# Recognition of an Xcc1710-like domain by a helical minibinder

The target is an Xcc1710-like domain-containing protein from Acidithiobacillus, possibly represented here by a single domain. Its site spans strands, helices and loops, with nonpolar side chains lying among charged ones.

Target sequence: MKLHLQRDAHRNVIHAYGPQGIVIHGENYGQGLLVGAEWLHSPWGPEHADALEFSHFDEVVTRRPDIVLLGTGKHLHFPLELLRALRAAGLAVEVMDTSAACRTYNILLAEDRMVIAALLPPLA

Starting binder sequence: MELSKSERSLEARLTIVKIKLNSFGSSDKDDRKPAVKYLEEKAKYIADDEKELEALKRVIEAFAEQ

Modelled complex:
Amino acid sequence: MKLHLQRDAHRNVIHAYGPQGIVIHGENYGQGLLVGAEWLHSPWGPEHADALEFSHFDEVVTRRPDIVLLGTGKHLHFPLELLRALRAAGLAVEVMDTSAACRTYNILLAEDRMVIAALLPPLA
Amino acid sequence: MELSKSERSLEARLTIVKIKLNSFGSSDKDDRKPAVKYLEEKAKYIADDEKELEALKRVIEAFAEQ
């Protein structure tokens, strides 16, 4: 009836990140991704933070997380107009480079927070 | 009693503040100054009321004064 698989109990923990991408459950994601505890979407977003648009966050708004981590690539970028729009849509967004976002996501996940990480590639 | 979304978001933000503050413990304290200023600006944004704002400010100030 119900299958109880070890994979079904697994949350999407980020196991590695680097020049080639972000590794989750043994798969490498070389493009941008959205990731939460039980779902993942890739490819996601543009190559660079300055091309991020509100429409990239439509699914994030629908899921109503308690916190969003925006990983802006290799370097920290603050897309101010976008951040204002995301705040107006009810999202709590914290911006950091993608490497920091990966580490922070794992910690928030371990605390059972409703976190979504919106991650541009680590070298973008 | 359930926590509100604002309270859950505040708790998540406090964890993020603690992560940034702890990164100083094994590395250059100059990395702490930009993080402190960023967090101070964000605290005004994310607090739902003066009580939450003061809680965030105290955590940040304790780090900045060490």

The 66-residue binder meets this site with two helices. Helix 1 covers target Ile67, Ile107 and Leu108 and forms salt bridges to Asp66 and Arg113, while helix 2 rests against target Phe78 and Arg87. Nothing here is measured: all structures and binding outcomes are computational predictions.

Each candidate is built from, and compared with, the working design, meaning the best one so far.

## 1. Y45F

Y45F is computed to be neutral and is not kept. Both rings lie against target Arg87 from helix 2, and Phe45 adds a backbone hydrogen bond to it. The tyrosine hydroxyl appears dispensable.

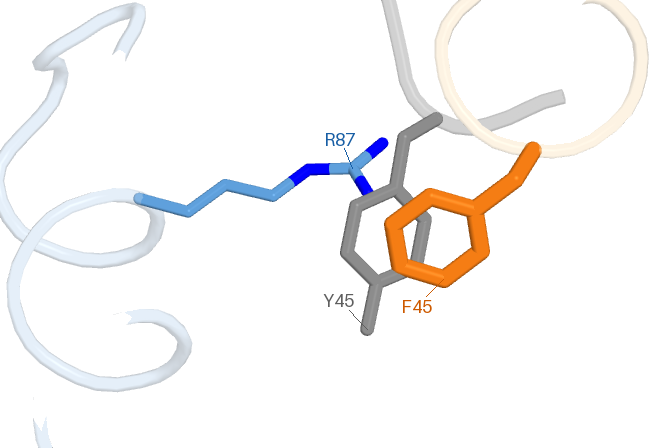
Y45F is shown with the old side chain in gray, the new one in orange and target Arg87 in blue. Dashes in these pictures mark polar contacts in a single prediction; the description keeps to bonds found in a majority of the models.

## 2. E11S

With E11S, predicted binding is about the same, so the working design stands. On helix 1, a salt bridge to target Arg113 becomes a hydrogen bond, and binder Thr15 switches from target Glu111 to Arg113. These neutral partners may compensate for the lost charge pair.

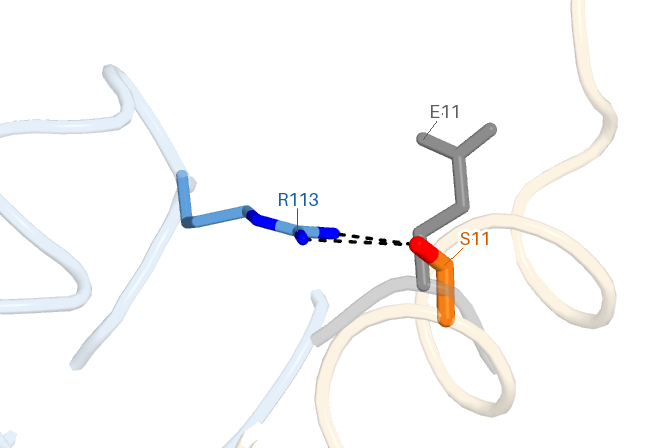
E11S beside target Arg113.

## 3. I46N

The I46N candidate is expected to be a stronger binder and becomes the working design. Ile46, on helix 2, has no lasting target contact, whereas Asn46 hydrogen-bonds to target Glu94, against which binder Arg13 now also packs. An amide plausibly suits this acidic neighbor better than a hydrocarbon does.

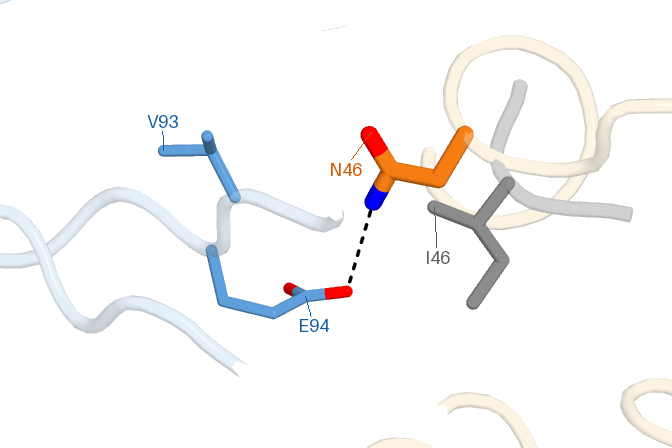
I46N with target Val93 and Glu94, the old binder superposed on the new pose.

## 4. R8M, I16Y, K20R, Y45I

Together, R8M, I16Y, K20R and Y45I are computed to be strongly unfavorable and are discarded. No reliable complex is predicted. In the working design, Arg8 pairs with target Asp66, and Ile16 nestles among target Ile67, Leu69, Glu94 and Leu108. Lost charge or crowding could be responsible, but neither is isolated.

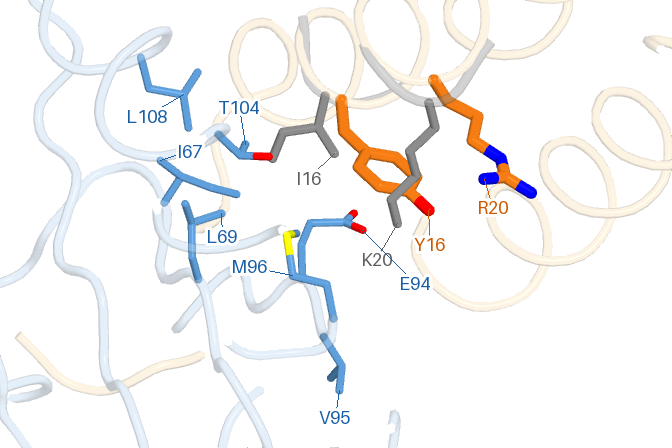
I16Y and K20R near target Ile67, Leu69, Glu94 and Leu108.

## 5. R13S

R13S is expected to give a much weaker binder, so arginine stays. From helix 1, Arg13 lies along target Ala92 and Glu94 and forms a salt bridge with the latter; serine offers only a hydrogen bond to Glu94. Binder Thr15 and Ile19 also lose touch with target Glu111 and Thr104, respectively. Despite new contacts elsewhere, the long side chain seems to help seat the helix.

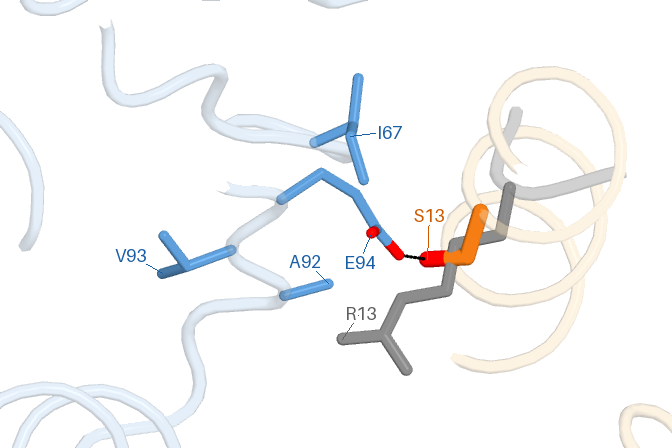
R13S with target Ile67, Ala92 and Glu94.

## 6. E11A, R13M, I16Y, A47P

The combination of E11A, R13M, I16Y and A47P is computed to be highly unfavorable and is dropped. It removes the charges that pair with target Arg113 and Glu94, enlarges binder position 16, and puts proline where the binder's loop hydrogen-bonds to target Arg87. With the binder's placement uncertain, the cause remains unresolved.

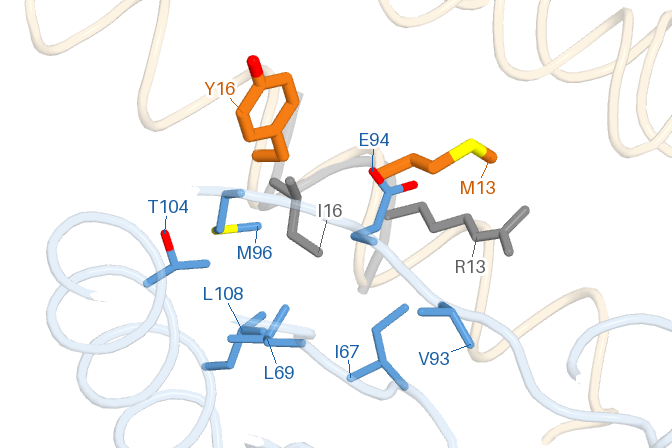
I16Y and R13M near target Ile67, Glu94 and Leu108.

## 7. K5Q

K5Q leaves predicted binding essentially unchanged and is not adopted. Lys5, early in helix 1, hydrogen-bonds to the target backbone at Pro65 and Gly90. Glutamine instead bonds to Asp66 and the backbone of Arg64 and Pro65, apparently an even exchange.

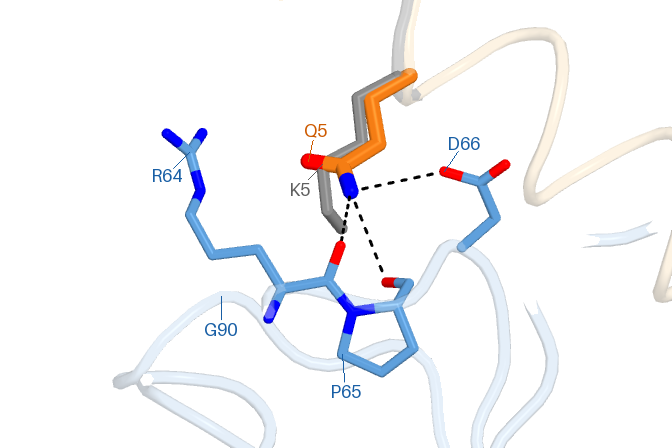
K5Q among target Arg64, Pro65, Asp66 and Gly90.

## 8. T15N

A much weaker binder is expected from T15N, so threonine remains. Asparagine keeps the hydrogen bond from helix 1 to target Glu111 but not the packing on Leu108 and Glu111, and binder Ile19 parts from target Thr104. The longer amide may fit poorly between the facing helices.

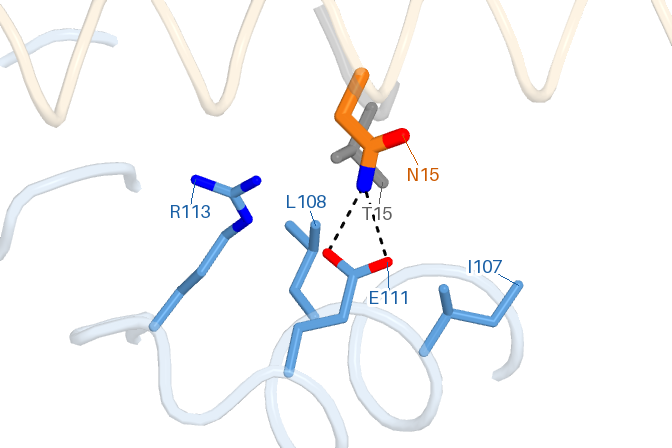
T15N facing target Ile107, Leu108 and Glu111.

## 9. E11G, I16K, I19V, K42R

E11G, I16K, I19V and K42R are jointly computed to be very unfavorable and are set aside. No dependable binding geometry emerges. Lysine brings charge toward target Ile67, Leu69 and Leu108, valine shortens the reach to target Ile107, and glycine can loosen helix 1; any of these might contribute.

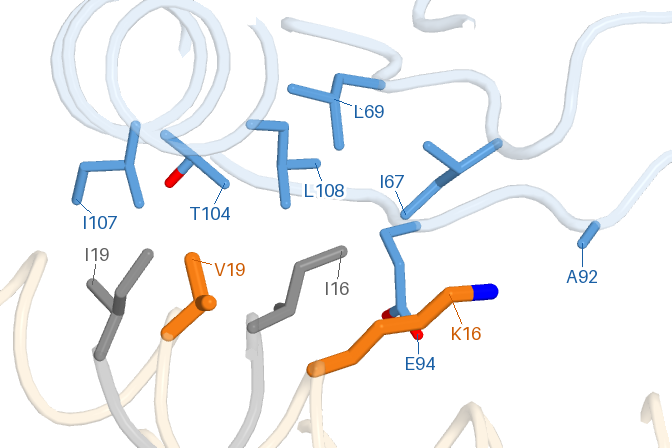
I16K and I19V with target Ile67, Leu69, Ile107 and Leu108.

## 10. E11D, T15Y, I19Q, N46K

The candidate carrying E11D, T15Y, I19Q and N46K is expected to be a far weaker binder and is not retained. Its contacts cannot be assigned reliably. A bulky ring facing target Leu108 and Glu111, and a polar amide replacing the isoleucine on target Thr104 and Ile107, are possible liabilities.

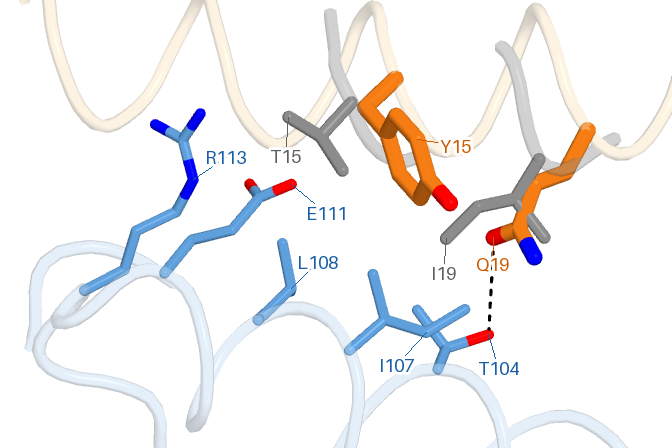
T15Y and I19Q opposite target Thr104, Ile107, Leu108 and Glu111.

## 11. K5N, S9H, I19N, N46Y

Introducing K5N, S9H, I19N and N46Y is computed to be sharply unfavorable, leaving the working design in place. The original residues hydrogen-bond to target Glu94 and the backbone of Pro65, Asp66 and Gly90, and pack against Thr104 and Ile107. Without a trustworthy new complex, no single loss can be blamed.

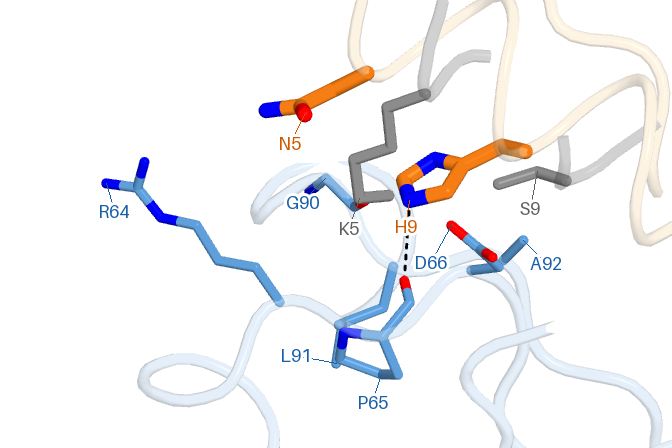
S9H and K5N near target Pro65, Asp66 and Gly90.

## 12. K20P, Y38F, K42F, N46R

K20P, Y38F, K42F and N46R are expected to produce a much weaker binder and are rejected. The bound arrangement is uncertain. Binder Lys20 and Asn46, both partners of target Glu94, are replaced, and proline may also distort helix 1.

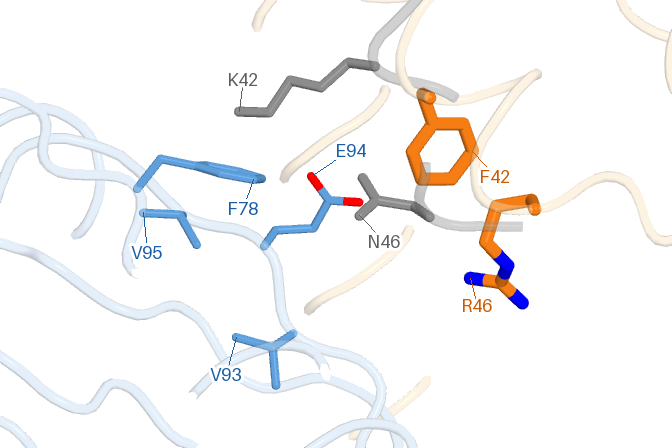
K42F and N46R with target Phe78, Glu94 and Val95.

## 13. K5N, E11I, R13K, K42Y

As a group, K5N, E11I, R13K and K42Y are computed to be strongly unfavorable and go no further. They alter the partners of target Pro65, Gly90, Arg113 and Glu94 and add a ring near Phe78. No convincing complex is available to explain the size of the decline.

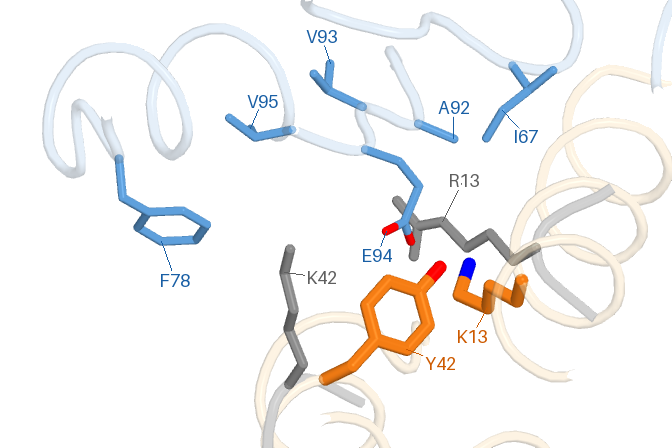
R13K and K42Y near target Phe78, Ala92 and Glu94.

## 14. K20Q, Y38T, K42Q, Y45I

The candidate carrying K20Q, Y38T, K42Q and Y45I is expected to be a far stronger binder and becomes the working design.

On helix 2, Tyr38 and Lys42 only graze the target. Thr38 instead packs against target Leu76 and Phe78, while Gln42 lies against Phe78, Glu94 and Val95, hydrogen-bonding to Glu94 and the Val95 backbone. Binder Ile45 keeps the tyrosine's contacts with target Phe78 and Leu80 and extends the packing to Leu83 and Arg87.

On helix 1, Gln20 hydrogen-bonds to target Thr104, and the salt bridges from positions 20 and 13 to target Glu94 disappear. Closer packing and neutral hydrogen bonds seem to outweigh those losses, although the credit belongs to the substitutions as a set.

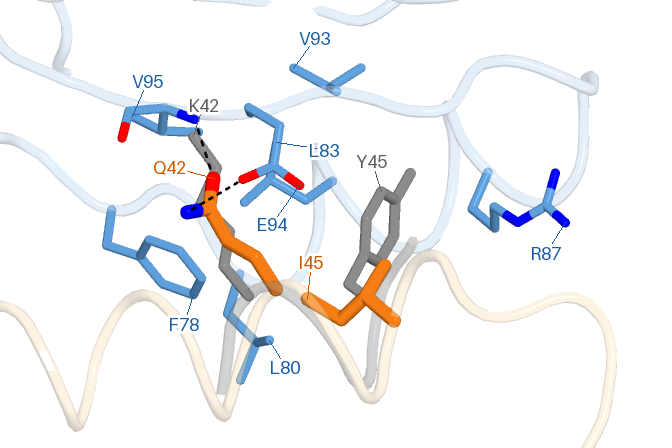
Y45I and K42Q with target Phe78, Leu80, Leu83, Glu94 and Val95, the old binder superposed on the new pose.

## 15. T15S

T15S is computed to be favorable and is carried forward. Binder position 15 exchanges packing on target Leu108 for a hydrogen bond to Glu111, and binder Ile19 regains target Thr104. Given the opposite result with asparagine, a small hydroxyl side chain probably lets the helices settle together.

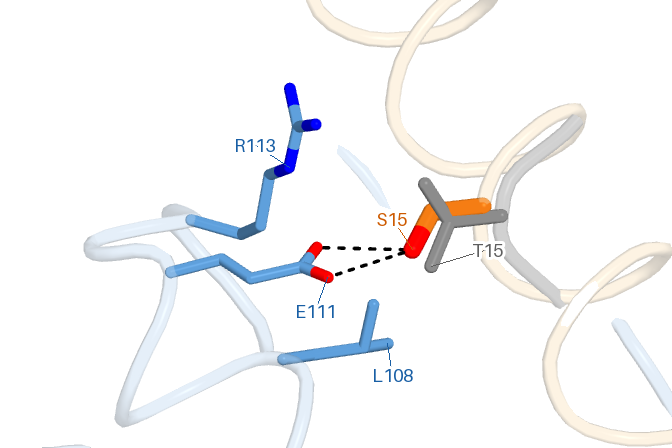
T15S facing target Leu108, Glu111 and Arg113.

## 16. R13F, E40I, I45L, N46Q

A weaker binder is expected from R13F, E40I, I45L and N46Q, which are not kept. Binder Phe13 loses target Ile67, and Leu45 gains target Arg84 but leaves Phe78 and Leu80. Binder Gln46 lacks asparagine's contacts with target Ala92 and Val93, while position 40 has no steady contact either way. Hydrogen bonds from binder Gln20 and Gln42 to target Thr104 and Glu94 also lapse, suggesting a cost spread across the interface.

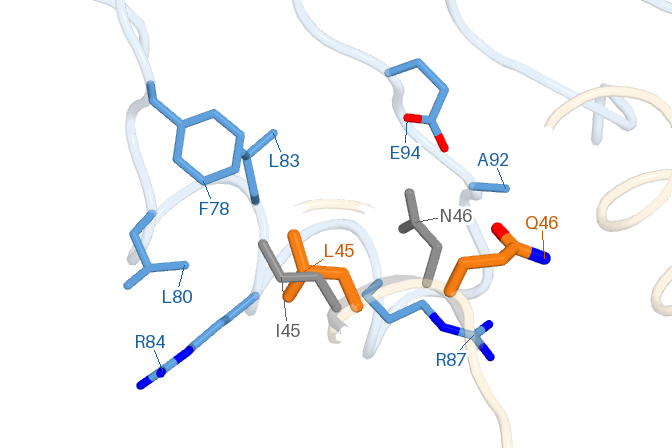
I45L and N46Q near target Phe78, Leu83, Arg87 and Ala92.

## 17. A12L

A12L is computed to be highly unfavorable, so alanine stays. On helix 1, Ala12 touches only target Ile67, whereas leucine also reaches Asp66, Leu108 and Arg113. However, binder Lys5 loses target Arg64 and Pro65, and Arg8 no longer packs against target Asp66. The added bulk probably wedges the start of the helix away.

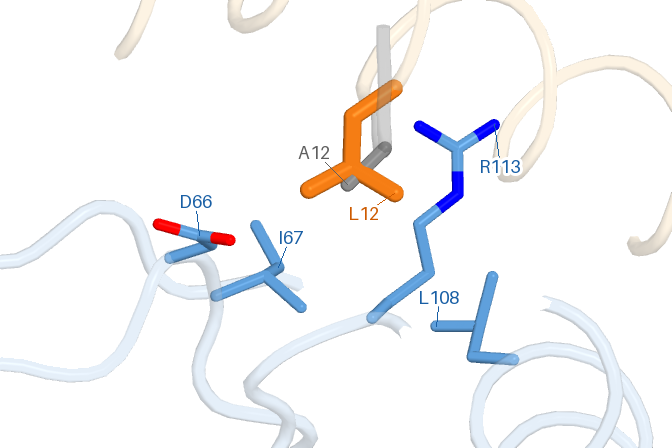
A12L among target Asp66, Ile67, Leu108 and Arg113.

## The resulting design

Candidate 15 is the best overall and is expected to be a far stronger binder than the starting design. It carries T15S, K20Q, Y38T, K42Q, Y45I and I46N, and its interface is predicted with confidence.

Final binder sequence: MELSKSERSLEARLSIVKIQLNSFGSSDKDDRKPAVKTLEEQAKINADDEKELEALKRVIEAFAEQ

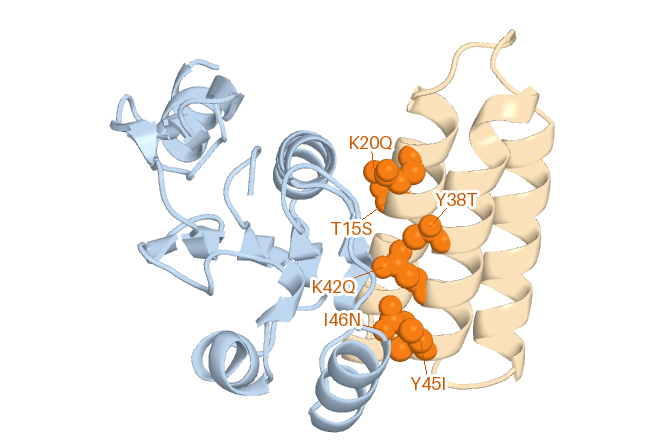
The whole final complex, with the target pale blue, the binder pale orange and side chains that differ from the start as orange spheres.

## What this target wants from a binder

On helix 1, the predictions favor aliphatic side chains at the center: Ile16 against target Ile67, Leu69 and Leu108, and Ile19 against target Thor104 and Ile107, although neither is varied alone. Around them, they favor a small Ala12, a long Arg13 and a compact hydroxyl at position 15. Polar residues line the edge, where positions 5 and 11 tolerate neutral hydrogen-bonding replacements.

On helix 2, the favored pattern places compact, branched Thr38 and Ile45 around target Phe78, with amides at 42 and 46 bonding to the backbone of the target strand. Binder Gln20 accompanies this pattern from helix 1.

The predictions argue against added bulk at binder positions 12 and 15, against shortening Arg13 to serine and, less directly, against giving up the isoleucines at 16 and 19. A new contact appears worthwhile only when both helices remain well seated.